# Antibody side chains at the surface of a YlxR family protein

The target is a YlxR family protein from Nitrospirota, possibly a single domain of it: MPEHPQRTCVSCRAKKGRAELLRLVVENGRLVYDRGKVLSGRGYHVCREKQCIDVLMRGKRLKKIFKVDVEVGSLEHLKELLISEEIT

The starting antibody Fv, with each chain numbered sequentially: VH: EVQLQQSGPGLVKPSQTLSLTCAISGDSVSNSFSLWNWIRQSPSRGLEWLGRTRVSSKIDNDYAVSVKSRITINPDTSKNQFSLQLNSVTPEDTAVYYCARELIIRNPVDYTLRTDVWGQGTMVTVSS VL: QAVVTQPASVSGSPGQSITISCTGTSSDVRRLNYVSWYQQHPGKAPKLIIYEVSKRPSGISYRFSGSKSGNTASLTISGLQAEDEANYYCSSEDGTISFGGGTKVTVL

Here is the predicted structure of the unmutated complex.
């Protein structure tokens, strides 16, 4: 029987169940939020916490985490999708 | 054009297995752009997503945490249908059960999901 | 605990506009980026009327519109008609599908 899968947050390194983490995939040079778990390719997981998402969006950490180039415009789009739009 | 036709018994005794089938016309259960869902509805819990199956290079299933230990969803490509099995039922499992198609629509930058086709519903009563 | 909540009922007179809310129960407002709305008449299966907050499937009247502000998504029915009397459900999708408790719309 397969074990219940756990994944590691790429930002904070916490181990959590797959359902507790956001799945991201690099597809055609873009970082895409795979909310339906329908995309092929390597899944990168991150906590739903703003702090973990912000670390992910830092330029110097991006290449180390994903090992590939990621289109800058896709990062801004992803940030708008994943972080609250509440503005003080 | 896509239609889902449900079948299965409407009465199941406690501790037994609830078994339902959803037949597909106008689409294929093996269409990799379709996700095949089971959803139920009861007065006490409203609409509740149970799980889904997707057939692509492999079969991928996702189940709701609340039923994960008791549920199985299986596609059947030869009959163009998919099934629900829910083990060890109690009266709390009494509900109208729906199958539903969730369509994956790709675009150049991401995708859209739409749960756009529903079966007619099957009332299942769990009672001795 | 429910991921999203809805009022139990909303009523309006023919020709009026009504709005149904779908409010997230946590500070995770990202779940509201993928809100769908379903209409369900008695004895019938749910019917998709809005997906991705504000998009209408083909064949859905322009009287139905969706929006989001902060932690609340809204369905607005303008020009209320007798056949709009039904139950309306929002759903939030984020790896799984979570439904609100439903809102009964009564046309007075």
């Amino acid at each position: 029987m397969p074990e219940h899968p756990q994944r590691t947050c790429v930002s904070c390194r916490a181990k959590k169940g797959r359902a507790e983490l956001l799945r991201l995939v690099v597809e055609n040079g873009r970082l895409v939020y795979d909310r339906g778990k329908v995309l092929s390719g390597r899944g990168y997981h991150v906590c739903r916490e703003k702090q973990c998402i912000d670390v992910l969006m830092r330029g110097k950490r991006l290449k180390k985490i994903f090992k590939v180039d990621v289109e800058v415009g896709s990062l801004e789009h992803l940030k708008e999708l994943l972080i609250s739009e509440e503005i003080t | 054009e896509v239609q889902l036709q449900q079948s299965g018994p409407g009465l199941v005794k406690p501790s037994q297995t609830l078994s339902l089938t959803c037949a597909i016309s106008g689409d294929s259960v093996s269409n990799s752009f379709s996700l095949w869902n089971w959803i139920r509805q009861s007065p006490s819990r409203g609409l509740e997503w149970l799980g889904r199956t997707r057939v692509s290079s492999k079969i991928d299933n996702d189940y709701a945490v609340s039923v994960k230990s008791r549920i199985t969803i299986n596609p059947d490509t030869s009959k163009n249908q998919f099934s629900l099995q829910l083990n060890s039922v109690t009266p709390e499992d009494t509900a109208v059960y729906y199958c539903a198609r969730e369509l994956i629509i790709r675009n150049p930058v991401d995708y859209t999901l739409r749960t756009d086709v529903w079966g007619q519903g099957t009332m299942v009563t769990v009672s001795s | 605990q429910a991921v999203v909540t809805q009022p139990a009922s909303v009523s309006g007179s023919p020709g009026q506009s009504i709005t149904i809310s779908c409010t997230g129960t946590s500070s995770d407002v990202r779940r509201l980026n993928y809100v769908s709305w379903y209409q369900q008449h008695p004895g019938k299966a749910p019917k998709l009327i809005i997906y991705e907050v504000s998009k209408r499937p083909s064949g859905i009247s322009y009287r139905f519109s969706g929006s989001k502000s902060g932690n609340t998504a809204s369905l607005t029915i303008s020009g209320l008609q007798a056949e709009d009397e039904a139950n309306y459900y929002c759903s939030s999708e984020d790896g799984t599908i979570s439904f609100g408790g439903g809102t009964k719309v009564t046309v007075l």

All structures and outcomes described here are computed predictions, and none has been checked by experiment.

## CDR3 loops and target residues 33–39

The first mutant, H:Ile104Glu/L:Asp94Ala, was computed to be unfavorable, and the starting design remained the lead. (H: and L: mark the antibody's heavy and light chains; unprefixed residues belong to the target.) H:Ile104 in CDR-H3 had rested against Val38, while L:Asp94 in CDR-L3 had hydrogen-bonded to Tyr33 and formed a salt bridge with Arg48. The mutant could not be placed reliably on the target. Putting a charge beside valine and removing an ion pair could each have been costly, but their effects could not be separated.

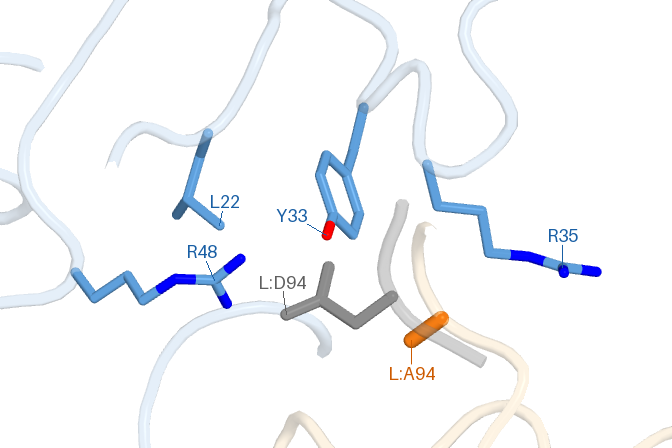
L:Asp94Ala is overlaid on the earlier pose near Tyr33 and Arg48, with the old side chain gray, the new one orange and target residues blue. Dashes in these pictures mark polar contacts in a single prediction; some don't hold up in repeat predictions, and the text doesn't count them.

With H:Tyr111Gln/L:Asp94Glu, the modelled interface improved, and this mutant became the current lead. In CDR-H3, glutamine kept the tyrosine's hydrogen bonds to Asp34 and to the backbone of Arg35 and Gly36, but gave up its packing against Arg35, Val38 and Leu39. An amide can both donate and accept hydrogen bonds, which may suit this loop without the bulk of a ring. The longer L:Glu94 preserved the links to Tyr33 and Arg48. Elsewhere, H:Phe33 settled against Val38, and H:Arg52 lost its bond to Gly36. Neither mutation could be credited individually from this comparison.

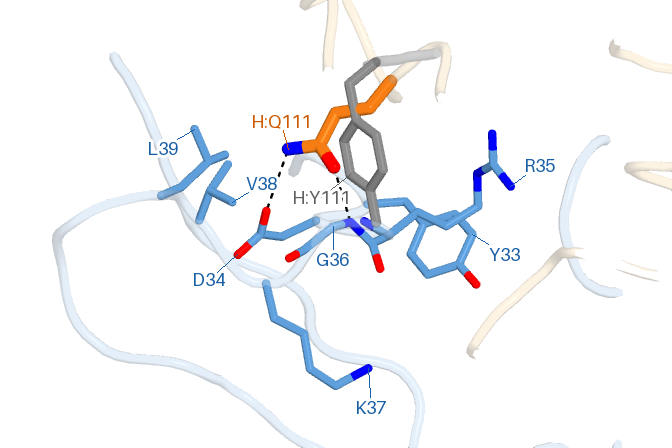
H:Tyr111Gln is shown beside target residues Tyr33 to Leu39, with the old binder overlaid on the new pose.

H:Gln111Tyr/L:Arg30Gly was predicted to be strongly deleterious and was discarded. No dependable pose emerged. In the lead, L:Arg30 of CDR-L1 had hydrogen-bonded to the backbone of Arg48 and Leu82 and leaned on Ile83, a reach that glycine cannot provide. Since the starting design had accommodated H:Tyr111, suspicion fell on the glycine, although it was never tested alone.

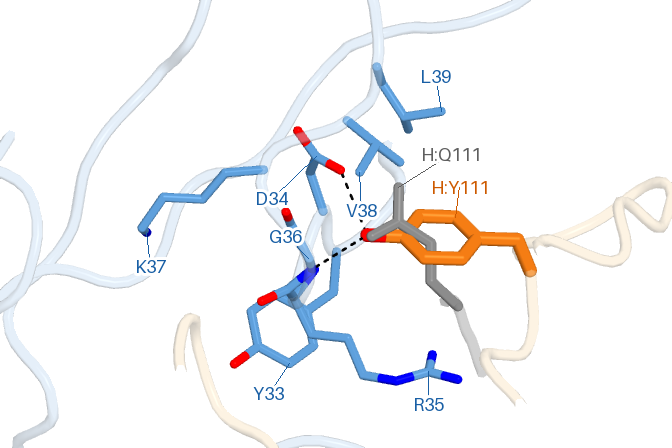
H:Gln111Tyr is shown with the target segment from Tyr33 to Leu39.

## CDR-H3 and its neighbors along the target's strands and helices

H:Arg106Gln was predicted to be neutral, leaving the lead unchanged. This CDR-H3 arginine had formed a salt bridge with Glu27 and lain against Leu39, whereas glutamine only grazed Val32 and Leu39. The ion pair apparently contributed little, as often happens when water competes for the charges.

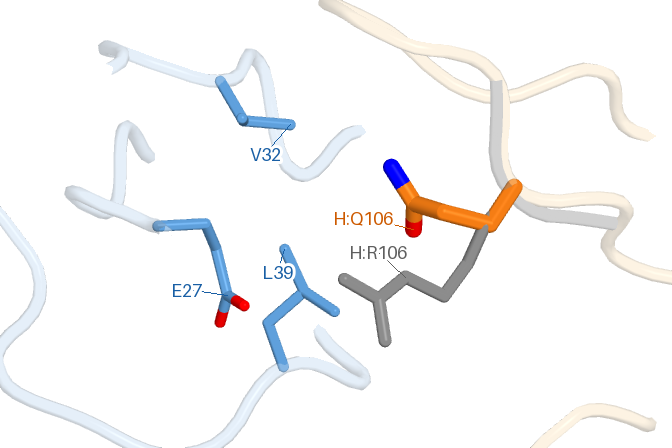
H:Arg106Gln is shown with Glu27, Val32 and Leu39.

The calculation neither favored nor disfavored L:Tyr34Trp, in CDR-L1, and tyrosine stayed. The larger ring kept the contact with Arg35 and also reached Tyr33 and Leu81. Covering more of the target did not by itself bring a predicted gain.

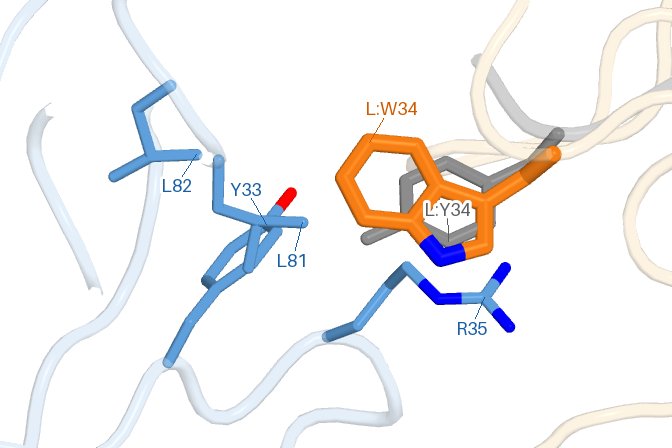
L:Tyr34Trp is shown among Tyr33, Arg35, Leu81 and Leu82.

The modelled interface deteriorated with H:Asp110Tyr, which was dropped. The CDR-H3 aspartate had fitted against both Tyr33 and Leu81, but tyrosine retained only Leu81. The space between the target's strand and helix may have been better suited to a short side chain.

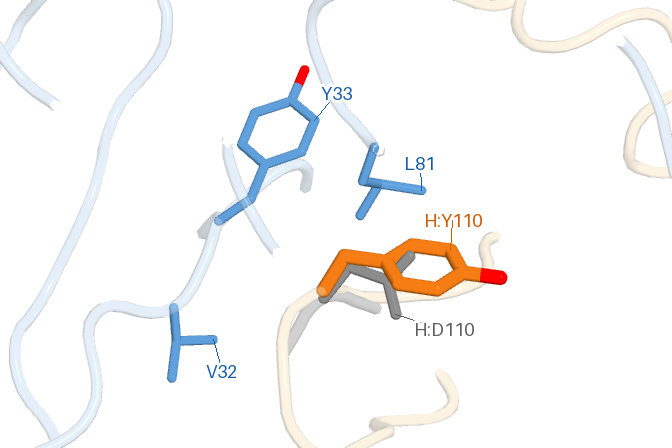
H:Asp110Tyr is shown near Val32, Tyr33 and Leu81.

H:Leu35Phe/H:Leu113Pro was computed to be highly unfavorable and was not kept. H:Leu35 in CDR-H1 had only brushed Gly36 and Val38, while H:Leu113 in CDR-H3 had packed against Arg35 and Gly36. The mutant had no trustworthy placement. Phenylalanine might have crowded the site, or proline, with its constrained backbone, might have distorted CDR-H3.

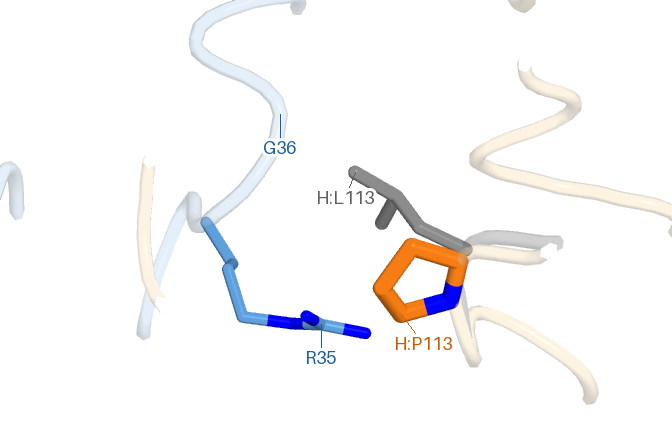
H:Leu113Pro is overlaid on the earlier pose beside Arg35 and Gly36.

H:Pro108Tyr was predicted to be beneficial and became the current lead. Proline at this CDR-H3 position had made only a glancing contact with Val32. Tyrosine packed against Arg30, Ser74 and His77, and hydrogen-bonded to Glu71 and the backbone of Ser74. A ring with a polar tip probably suited this largely polar patch, and removing proline may also have freed the loop. Neighboring H:Val109 gained a contact with Arg30, while H:Arg54 lost its bond to the Val38 backbone.

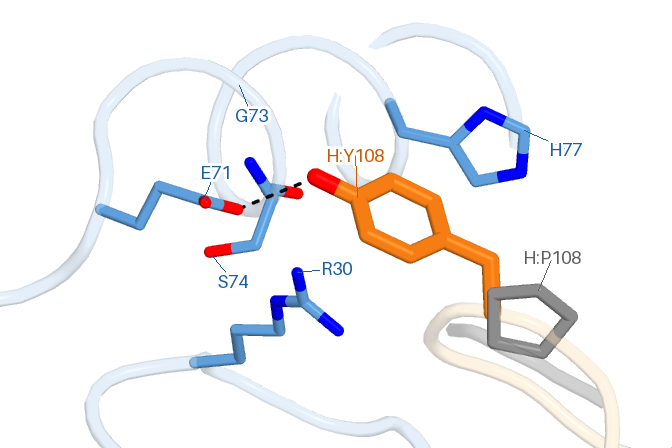
H:Pro108Tyr is shown with Arg30, Glu71, Ser74 and His77.

## Light-chain contacts around Arg35

On this lead, L:Tyr34Trp was predicted to be harmless but no better, so it was not adopted. Tryptophan added Leu81 and Leu82 to the tyrosine's contacts with Tyr33 and Arg35. However, the pose shifted, and L:Arg30 lost its hydrogen bond to Arg48 and came near that residue's like charge. These changes may have offset the added packing.

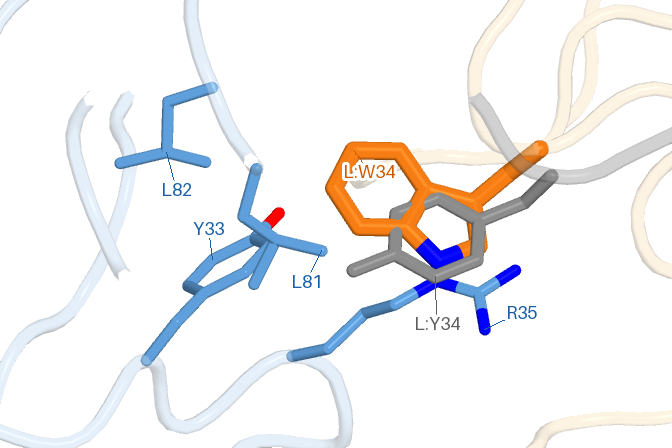
L:Tyr34Trp is shown against Tyr33, Arg35, Leu81 and Leu82.

L:Glu52Leu, in CDR-L2, was computed to be neutral, and the lead stood. The glutamate had paired with Arg35 in the starting design but hardly reached it in the current lead, and leucine made no consistent target contact. So intermittent a charge pair seemed dispensable.

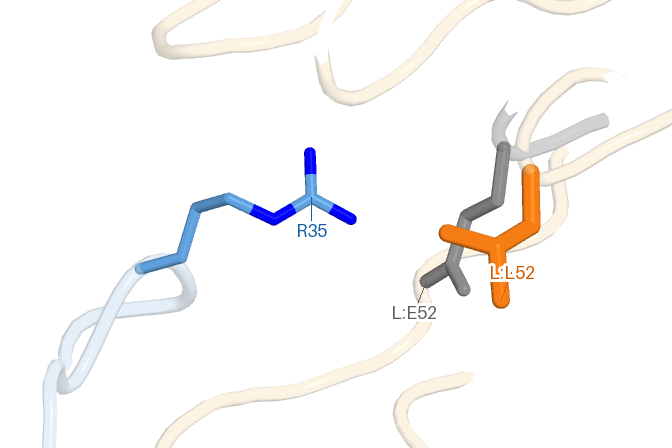
L:Glu52Leu is shown with Arg35.

## Heavy-chain contacts around Val38

The calculation strongly disfavored H:Ile104Trp, and isoleucine was retained. Its CDR-H3 contact with Val38 gave way to a complex with no reliable pose. Tryptophan is also hydrophobic, so size or shape was the likely problem. Together with the earlier glutamate-containing mutant, this suggested a preference for a compact nonpolar residue.

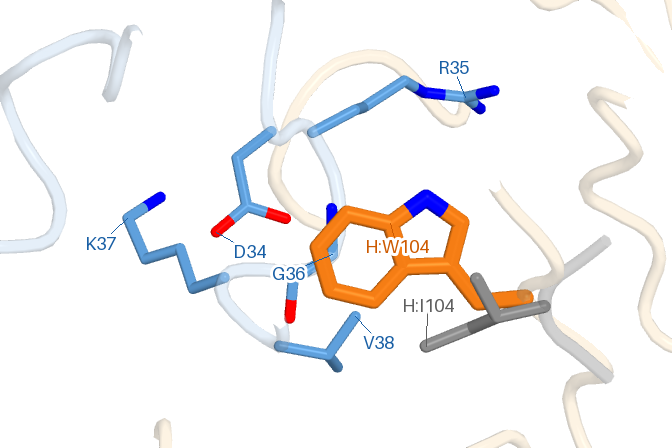
H:Ile104Trp is overlaid on the earlier pose beside target residues Asp34 to Val38.

H:Arg54Lys, in CDR-H2, was predicted to be helpful and gave the next lead. Like arginine, lysine hydrogen-bonded to the Lys37 backbone and packed against Val38, though it also lay near the positive charge of Arg18. These direct contacts did not explain the gain. The slimmer side chain may have let other residues settle: H:Phe33 reached Leu39 and H:Asp110 packed on Tyr33, although a few contacts were lost elsewhere.

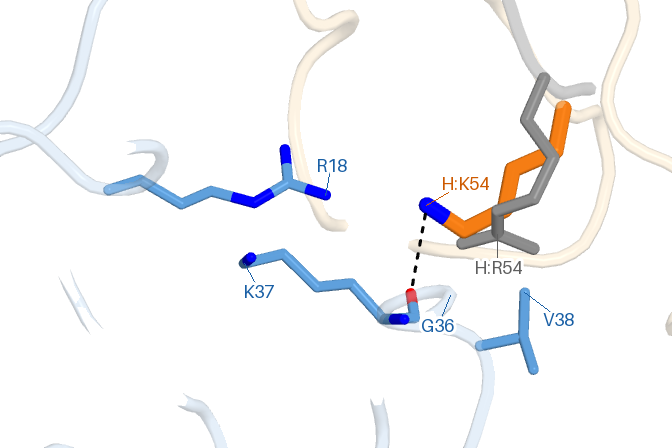
H:Arg54Lys is shown with Arg18, Gly36, Lys37 and Val38.

## Aromatic positions near Tyr33 and the edge of CDR-L1

In the H:Lys54 background, L:Tyr34Trp was computed to be unfavorable and was set aside. Tryptophan added Leu81 to the existing contacts with Tyr33 and Arg35, and H:Asp110 gained a bond to His77. Meanwhile, H:Tyr108 lost both Glu71 and His77, and H:Phe33 lost Leu39. Across its backgrounds, the larger ring's extra reach never paid off, and its cost seemed to depend on which other contacts moved.

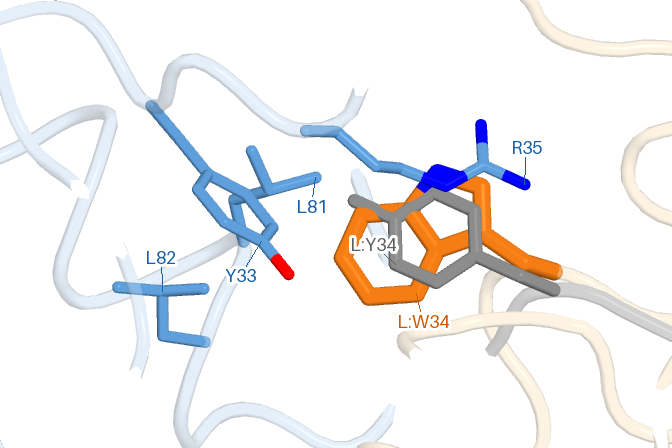
L:Tyr34Trp is shown in the H:Lys54 background with Tyr33, Arg35, Leu81 and Leu82.

The single reversion H:Gln111Tyr was predicted to be harmful, so glutamine remained. Tyrosine kept the hydrogen bonds to residues 34–36 and regained packing on Arg35, Val38 and Leu39. Yet the pose shifted, and H:Phe33 lost Val38 and Leu39, suggesting that the two rings competed for one surface. This comparison isolated a predicted advantage for glutamine, at least in this background.

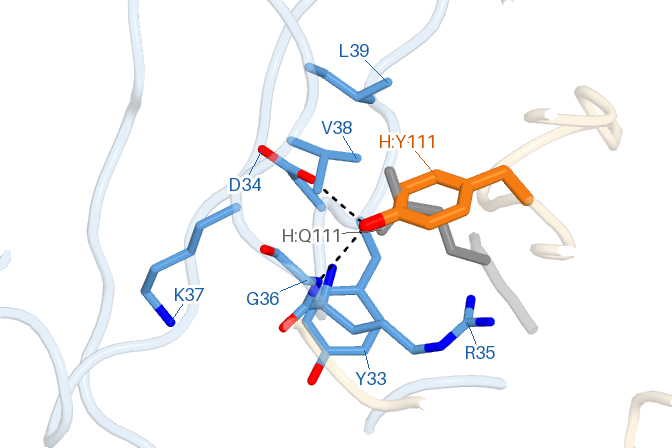
H:Gln111Tyr is shown in the H:Lys54 background alongside Tyr33 to Leu39.

L:Ser27Arg was predicted to be neutral and was not carried forward. The CDR-L1 serine had no lasting contact with the target. Arginine reached the backbone of Ile87, and L:Val29 packed against the same residue. Contacts so near the end of the target chain may have been too mobile to add much.

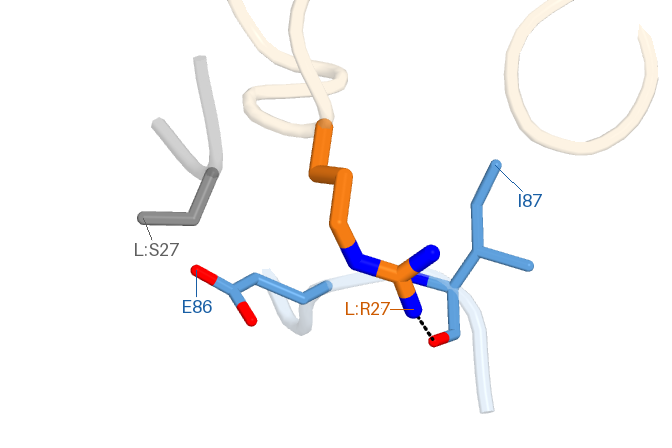
L:Ser27Arg is shown beside Glu86 and Ile87.

## The complex and the target's preferences

The best design overall carried H:Arg54Lys/H:Pro108Tyr/H:Tyr111Gln/L:Asp94Glu. It was computed to be far more favorable than the start, with moderate confidence in its modelled interface.

Its sequence was: VH: EVQLQQSGPGLVKPSQTLSLTCAISGDSVSNSFSLWNWIRQSPSRGLEWLGRTKVSSKIDNDYAVSVKSRITINPDTSKNQFSLQLNSVTPEDTAVYYCARELIIRNYVDQTLRTDVWGQGTMVTVSS VL: QAVVTQPASVSGSPGQSITISCTGTSSDVRRLNYVSWYQQHPGKAPKLIIYEVSKRPSGISYRFSGSKSGNTASLTISGLQAEDEANYYCSSEEGTISFGGGTKVTVL

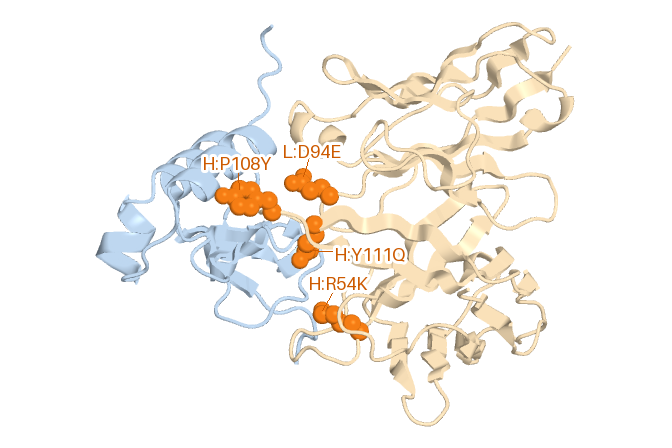
The whole final complex is shown with the target pale blue, the binder pale orange and the side chains that differ from the start as orange spheres.

The predictions favored a binder built around the target's Tyr33–Leu39 segment. Glutamine at H:111 supplied hydrogen bonds there, with compact H:Ile104, aromatic H:Phe33 and slender H:Lys54 around Val38, and H:Leu113 against Arg35 and Gly36. On the neighboring surface, the models preferred tyrosine at H:108, facing Arg30, Glu71 and His77, and the short H:Asp110 beside Tyr33 and Leu81. Every lead also kept an acid at L:94 and arginine at L:30 near Arg48, although their individual importance was not isolated.

The calculations argued against bulky rings at H:104, H:110 and H:111, and offered no reason to enlarge L:Tyr34. Glycine at L:30, alanine at L:94, phenylalanine at H:35, glutamate at H:104 and proline at H:113 remained suspect, each having appeared only in a disfavored double mutant. The charges tried or removed at H:106, L:52 and L:27 made little predicted difference.